Client: Which surface of the target does this antibody cover? The target is a DUF424 family protein from a Candidatus Woesearchaeota archaeon.

Target sequence: MNFIVAQKQGPHGIILIVTDKDLIGHLFSEGNKQLDLTKEFYHGEEKNKEQVKSILGQAQHLHVTGKHAVALGIEQNLIDPKRILWVQQVPHAEVVME

Starting Fv: VH: EVQLVESGGGLVQPKGSLKLSCAASGFTFSEYIMNWVRQAPGKGLEWVARINTKRKDGVTYYADSVKDRFTISRDDSQSMLYLQMNNLKTEDTAMYYCVRMRNGYWGQGTSVTVSS VL: DIQMTQSPASLSASVGETVTITCRASGNTVGLVAWFQQKQGKSPQLLVYNVDNLADGVPSRFSGSGSGTQYSLKINSLQPEDFGSYYCQHRSYYRSTFGGGTKLEIK

The two are predicted to dock like this:
Amino acid sequence: MNFIVAQKQGPHGIILIVTDKDLIGHLFSEGNKQLDLTKEFYHGEEKNKEQVKSILGQAQHLHVTGKHAVALGIEQNLIDPKRILWVQQVPHAEVVME
Amino acid sequence: EVQLVESGGGLVQPKGSLKLSCAASGFTFSEYIMNWVRQAPGKGLEWVARINTKRKDGVTYYADSVKDRFTISRDDSQSMLYLQMNNLKTEDTAMYYCVRMRNGYWGQGTSVTVSS
Amino acid sequence: DIQMTQSPASLSASVGETVTITCRASGNTVGLVAWFQQKQGKSPQLLVYNVDNLADGVPSRFSGSGSGTQYSLKINSLQPEDFGSYYCQHRSYYRSTFGGGTKLEIK
Repeated sequence: MNFIVAQKQGPHGIILIVTDKDLIGHLFSEGNKQLDLTKEFYHGEEKNKEQVKSILGQAQHLHVTGKHAVALGIEQNLIDPKRILWVQQVPHAEVVME
Repeated sequence: EVQLVESGGGLVQPKGSLKLSCAASGFTFSEYIMNWVRQAPGKGLEWVARINTKRKDGVTYYADSVKDRFTISRDDSQSMLYLQMNNLKTEDTAMYYCVRMRNGYWGQGTSVTVSS
Repeated sequence: DIQMTQSPASLSASVGETVTITCRASGNTVGLVAWFQQKQGKSPQLLVYNVDNLADGVPSRFSGSGSGTQYSLKINSLQPEDFGSYYCQHRSYYRSTFGGGTKLEIK
């Protein structure tokens, strides 16, 4: 599975946004919850799993969206599996790094 | 200038309780994850507890050695970090540091001695 | 949980020598490895974060390196103020883990 990776400068450091490639360009809504993956925020470069693993530790703020991106974050001990947002069966998580 | 000042240490008997405080200044306290780290006399560093920002619901995590006995908390309006220590054991004897891991800011520490 | 096995536990060296301290992680750290210096009677100070980034004000004679499960702190041209204890650290979402420490003493 490949990912779309965006990197932004935030007030506290690098914001890294990792999204399952097949979700980009879609809007997911469920009740009052929404994941809008049409937004420029999620636009980025395609990277494979190993490329993503090599840069995850650089993030001050990490966004992971999709089953594979969230699973990668959990595998790397960056994402608490008990704190995942689900919208139409799409998982999303954020973590603020120390 | 970032400053972290711990207080509340002292001598306490086993099974006793003690509450440590850390006064923070020189940064926007509410925006940072905060930690307690301890060091027993002549020993290495041991991480004790972490508390996230309010934006992340103030989620807390603890070392296994202190879980269910210690409670980390924060008061963002006063820029204070706390560690409530209950059911203290002699192995809890240590210097306790308030730590902002981001950029590596440590207080001077406050000493806790648990002894009969 | 990721354990950090630090070696050596103690090291004697003379001023001007180059020394290397190592840490082995029990699993993937994602590069969330830091190094701290603690002088006798003082609080620890951050030297290196994210493997190889020097913290502000740290002399360039300090350098970090490593990948996977092996990480090192190198001190070139040892100075009198460098003697003390050194700790590696790994962080995850739910804990920090320190190595056992290395006491660096003057020979």

Consultant: It covers the final strand and tail, Glu94 to Glu98, the stretch from Gln76 to Arg83, and spots around His12 and Gly57. Every structure and binding outcome here is computed, not measured. Numbering is sequential along each chain. Antibody residues are marked heavy or light, and the rest are the target's.

Client: The first variant pairs heavy R55S with light V30N. The arginine forms a salt bridge with Glu94, and the valine rests against Gln76. Is predicted binding unaffected?

Consultant: No, it drops sharply. No reliable pose emerges, so neither substitution can be singled out. The starting design remains the incumbent, the best so far.

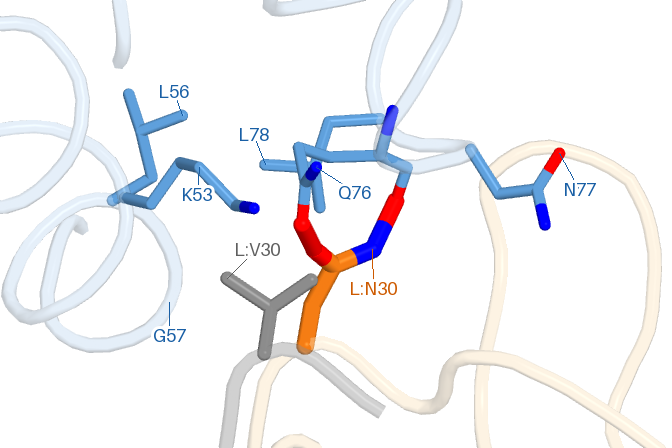
Light V30N near Gly57 and Gln76, with the old side chain gray, the new one orange and target residues blue. Dashes in these pictures mark polar contacts in a single prediction; only those that persist from model to model count as bonds in the text.

Client: Heavy Arg50 lies against Glu98 in a salt bridge. Does heavy R50Y disrupt the modelled association?

Consultant: Yes, severely, and the pose is uncertain. This design probably depends on that charge pair, which tyrosine cannot supply.

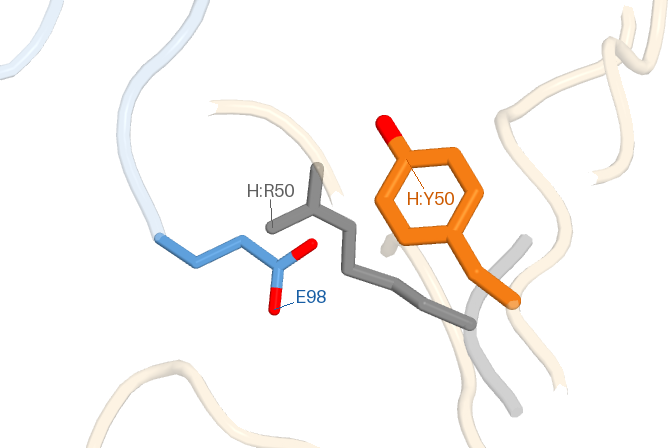
Heavy R50Y beside Glu98.

Client: Light Tyr93 lies along Asn77 to Asp80, with a backbone-to-backbone hydrogen bond to Asn77. Is light Y93E an upgrade?

Consultant: No, it's a predicted downgrade, without a dependable pose. Glutamate likely covers Leu78 and Ile79 poorly and may repel Asp80.

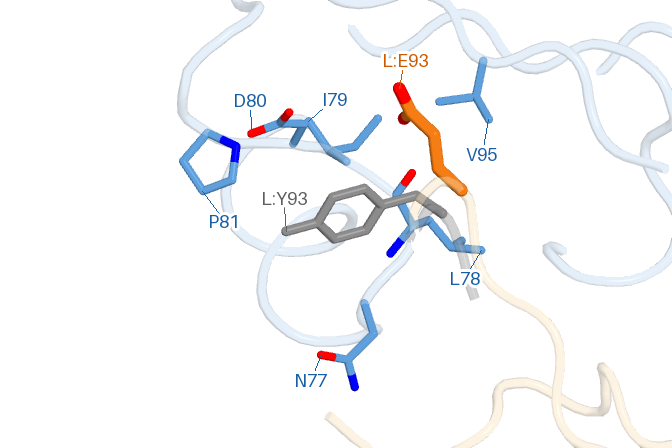
Light Y93E beside Asn77 to Pro81.

Client: Heavy Lys56 bonds to Glu94's backbone and touches Val96, while light Leu32 touches Gly57. Would heavy K56Q with light L32R leave predicted binding unchanged?

Consultant: No, it rises, and this becomes the incumbent. Heavy Gln56 keeps Val96 and bonds through its backbone to Arg83. Light Arg32 hydrogen-bonds to the backbones of Gly57 and Glu98 and lies against Gly57, Leu78 and Met97, though heavy Glu31 loses its packing with His12. Arginine's long stem and donor-rich tip plausibly suit this mix of hydrophobic side chains and exposed backbone, but either substitution may contribute.

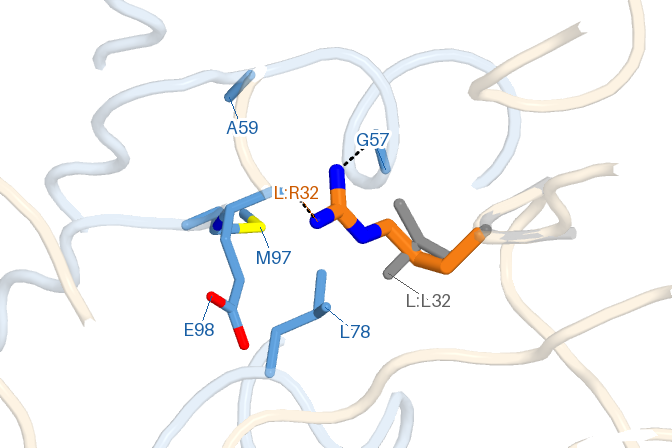
Light L32R among Gly57, Leu78, Met97 and Glu98.

Client: Does light R32G, at the arginine spanning Gly57, Leu78 and the tail, disrupt association?

Consultant: Yes, predicted binding falls steeply. Glycine only grazes Met97, and the antibody shifts. New contacts form with Val96, Arg83 and Leu78, but heavy Asp57 loses its Arg83 salt bridge and heavy Tyr61 its Asp80 bond. The arginine seems to hold the pose, and it stays.

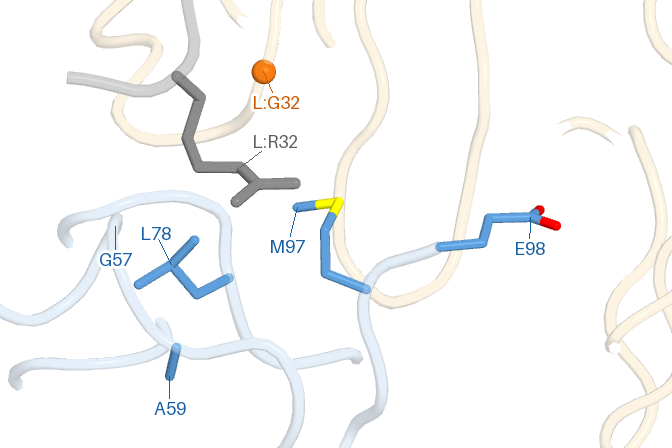
Light R32G near Gly57, Leu78 and Met97.

Client: Heavy Ile33 touches Glu98, and light Val30 touches Gln76. Is heavy I33K with light V30T an upgrade?

Consultant: No, it's a computed downgrade. Both contacts persist, and the lysine adds a bond to Val96's backbone, so the contacts don't explain the loss. Burying more polar groups may carry a cost.

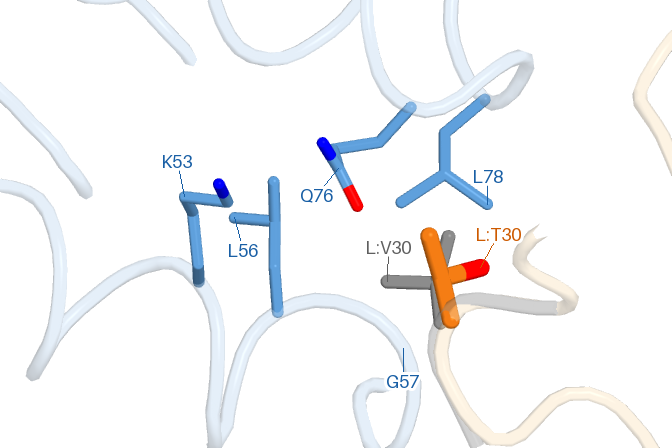
Light V30T near Gly57 and Gln76.

Client: Light Tyr93 now stretches from Asn77 to Pro81. Is it true that light Y93F would leave binding unaffected?

Consultant: Yes, essentially, in the prediction. Phenylalanine keeps the Asn77 backbone bond and all the packing except Pro81, while heavy Arg55 gains contact with His61. The hydroxyl looks dispensable, but the incumbent keeps tyrosine.

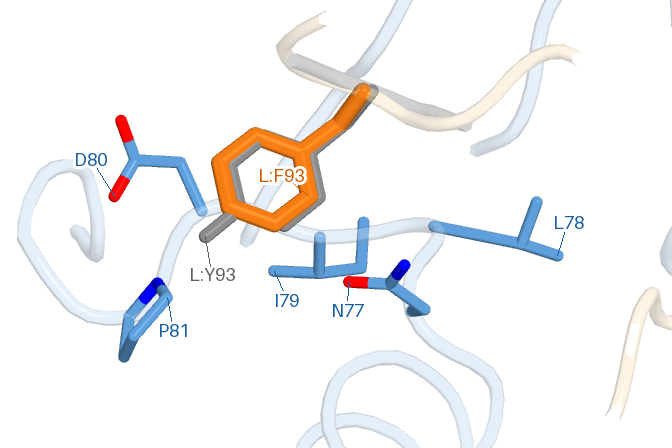
Light Y93F along Asn77 to Pro81.

Client: Heavy Arg50 still forms its Glu98 salt bridge. Does heavy R50Y disrupt association in this incumbent?

Consultant: No, predicted association improves, and the substitution is kept. Tyrosine only brushes Val96 and Glu98, but heavy Asn52 gains a bond to Val96's backbone, heavy Ile33 reaches Met97, and heavy Glu31 settles against His12 again. Heavy Asp57 loses its packing with Arg83. The same substitution hurt the starting design, so light Arg32, heavy Gln56 or both probably make the salt bridge expendable.

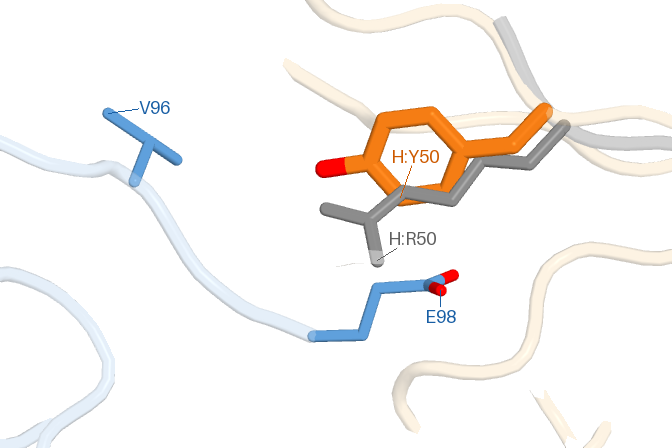
Heavy R50Y beside Val96 and Glu98.

Client: Light Val30 now touches Leu56, Gly57 and Gln76, and light Tyr93 covers Asn77 to Asp80. Do light V30L and Y93F together improve on the incumbent?

Consultant: No, modelled binding weakens. Leucine touches Gln76 and Leu78, and phenylalanine adds Pro81. The heavy chain gains packing at Lys82 and Arg83, but heavy Ile33 leaves Val96 and Met97, and heavy Asn52 loses its bond. Since light Y93F alone was neutral earlier, the larger leucine is the likelier cause.

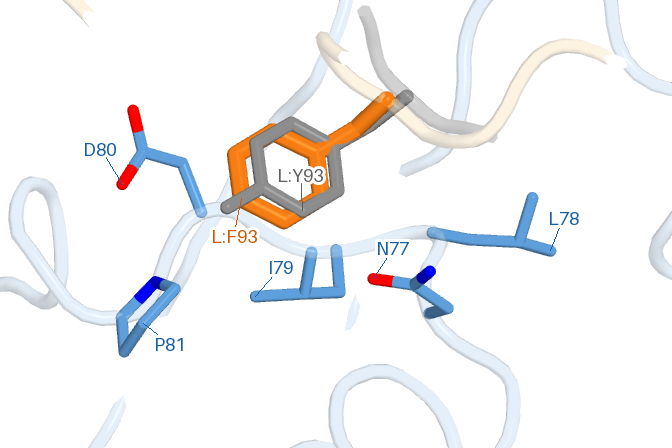
Light Y93F beside Leu78, Ile79 and Pro81.

Client: Light Arg32 bonds to Gly57's backbone and touches Leu78 and Met97, while light Arg91 bonds to Glu98's backbone. Would light R32F with R91Y leave binding as it is?

Consultant: No, it is predicted to drop greatly, with no trustworthy pose. Aromatic rings probably cannot replace the arginines' charge and backbone bonds, though the two effects aren't separated.

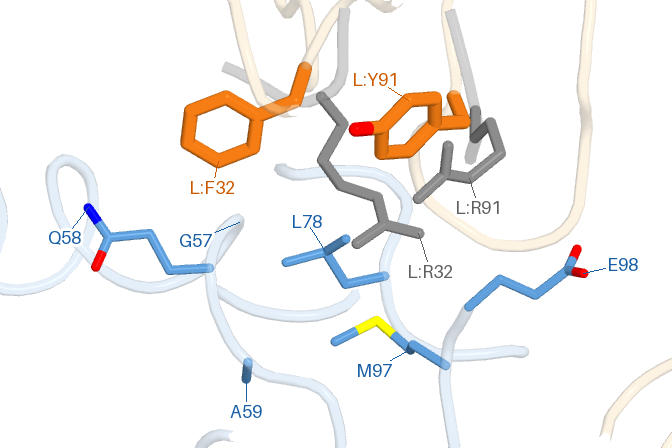
Light R32F and R91Y laid onto the earlier design's pose, near Gly57, Met97 and Glu98.

Client: Heavy Met101 touches Glu98 and bonds to it through its own backbone. Does heavy M101L disrupt association?

Consultant: No, computed association is about the same, and the incumbent stands. Leucine keeps both contacts, although light Arg91 loses its Glu98 backbone bond. A similarly sized hydrophobic residue apparently suffices.

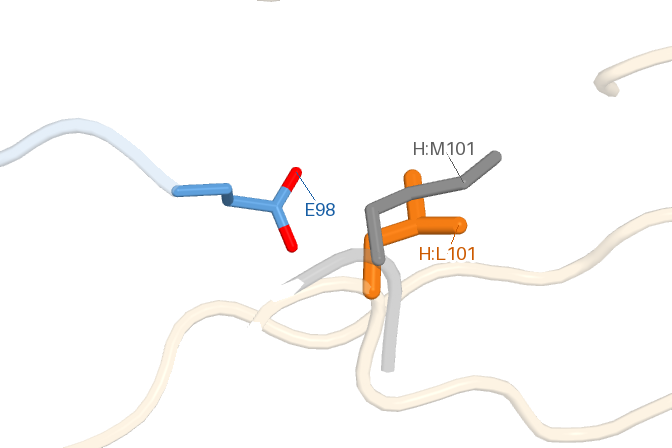
Heavy M101L beside Glu98.

Client: Heavy Arg55 touches His61 and pairs with Glu94. Heavy Arg102 touches Gln60 and Glu98 and bonds to the backbones of Met97 and Glu98. Is heavy R55S with R102K an upgrade?

Consultant: Yes, it's a predicted upgrade and the new incumbent. Serine just grazes Val96, while lysine touches Glu98 and bonds to His12's backbone. Light Val30 loses Leu56. With those bonds given up, the contacts don't readily explain the gain, and neither substitution earns sole credit. The Glu94 salt bridge appears unnecessary here.

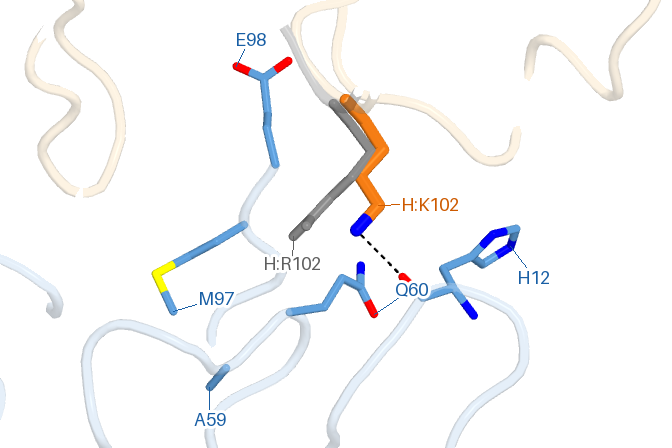
Heavy R102K among His12, Gln60 and Glu98.

Client: Heavy Ile33 lies against Val96 to Glu98, and light Tyr93 against Asn77 to Asp80. Would heavy I33F with light Y93W leave binding unaffected?

Consultant: No, expected binding falls a long way. Tryptophan adds Pro81 and a bond to Ile79's backbone. Phenylalanine gains a backbone bond to Glu98 but loses Met97, and heavy Glu31 and Tyr32 both let go of His12. The extra bulk at either site may tilt the antibody off that loop.

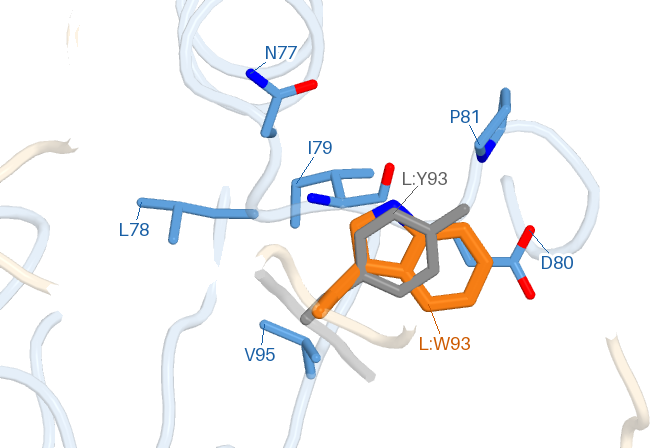
Light Y93W along Asn77 to Pro81.

Client: Heavy Asn52 bonds to Val96's backbone, and light Arg91 to Glu98's. Does heavy N52L with light R91F disrupt association?

Consultant: Yes, badly in the prediction, and no pose is convincing. Neither new side chain can hydrogen-bond, which likely loosens the hold on the target's end, though their shares are unknown.

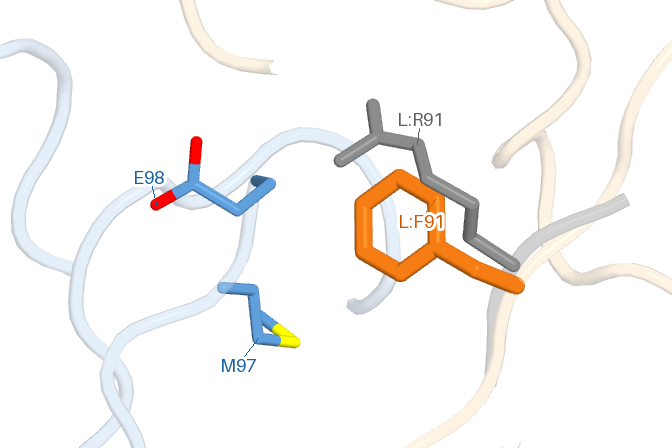
Light R91F near Met97 and Glu98.

Client: Heavy Tyr32 touches and hydrogen-bonds to His12, as heavy Met101 does to Glu98. Is heavy Y32T with M101T an upgrade?

Consultant: No, it's a large predicted downgrade. Heavy Thr32 leaves His12 and only skims Glu98, while heavy Thr101 touches Glu98 without the backbone bond. Glu98 gains other bonds but loses its bond to heavy Asn35 and its packing with light Arg91. The short threonines probably fill these sites poorly.

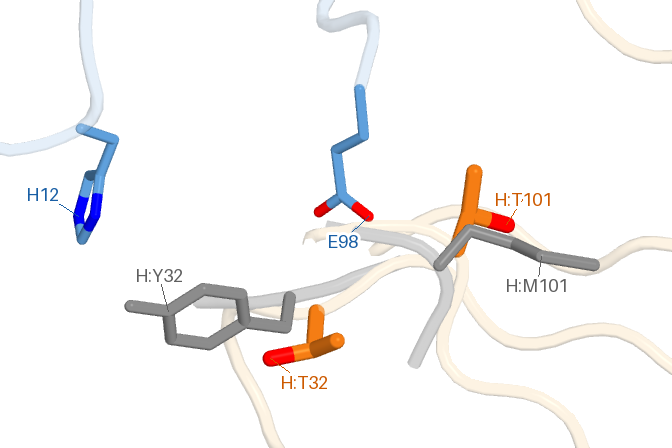
Heavy Y32T and M101T with His12 and Glu98.

Client: Which design comes out best?

Consultant: The one with heavy R50Y, R55S, K56Q and R102K plus light L32R. It is predicted to bind far better than the start, with a confidently modelled interface.

Its sequence: VH: EVQLVESGGGLVQPKGSLKLSCAASGFTFSEYIMNWVRQAPGKGLEWVAYINTKSQDGVTYYADSVKDRFTISRDDSQSMLYLQMNNLKTEDTAMYYCVRMKNGYWGQGTSVTVSS VL: DIQMTQSPASLSASVGETVTITCRASGNTVGRVAWFQQKQGKSPQLLVYNVDNLADGVPSRFSGSGSGTQYSLKINSLQPEDFGSYYCQHRSYYRSTFGGGTKLEIK

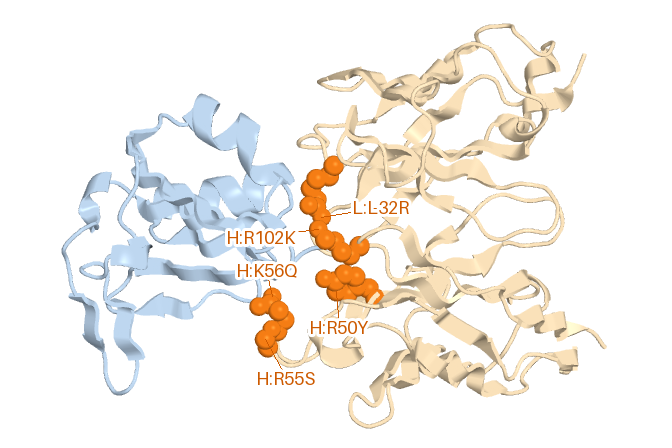
The whole final complex, target pale blue and antibody pale orange, with side chains that differ from the start as orange spheres.

Client: What does this target want from a binder?

Consultant: The predictions favor hydrogen-bond donors and moderate hydrophobic bulk around Val96 to Glu98. The clearest case is light Arg32, linking Gly57, Leu78 and Met97. Light Arg91 and heavy Asn35, Asn52 and Gln56 supply bonds, while heavy Ile33 and methionine or leucine at heavy 101 supply packing.

They also favor tyrosine or phenylalanine at light 93 along Asn77 to Asp80, valine at light 30, and a hold on His12 through heavy Glu31, Tyr32 and Lys102. Heavy Asp57 and Tyr61 provide polar partners for Arg83 and Asp80.

They disfavor glycine at light 32 and glutamate at light 93. On evidence from paired substitutions only, they also disfavor aromatics at light 32 or 91, lysine or phenylalanine at heavy 33, and changes that release His12. More contacts need not mean better predicted binding, and a salt bridge that matters in one design can be expendable in another.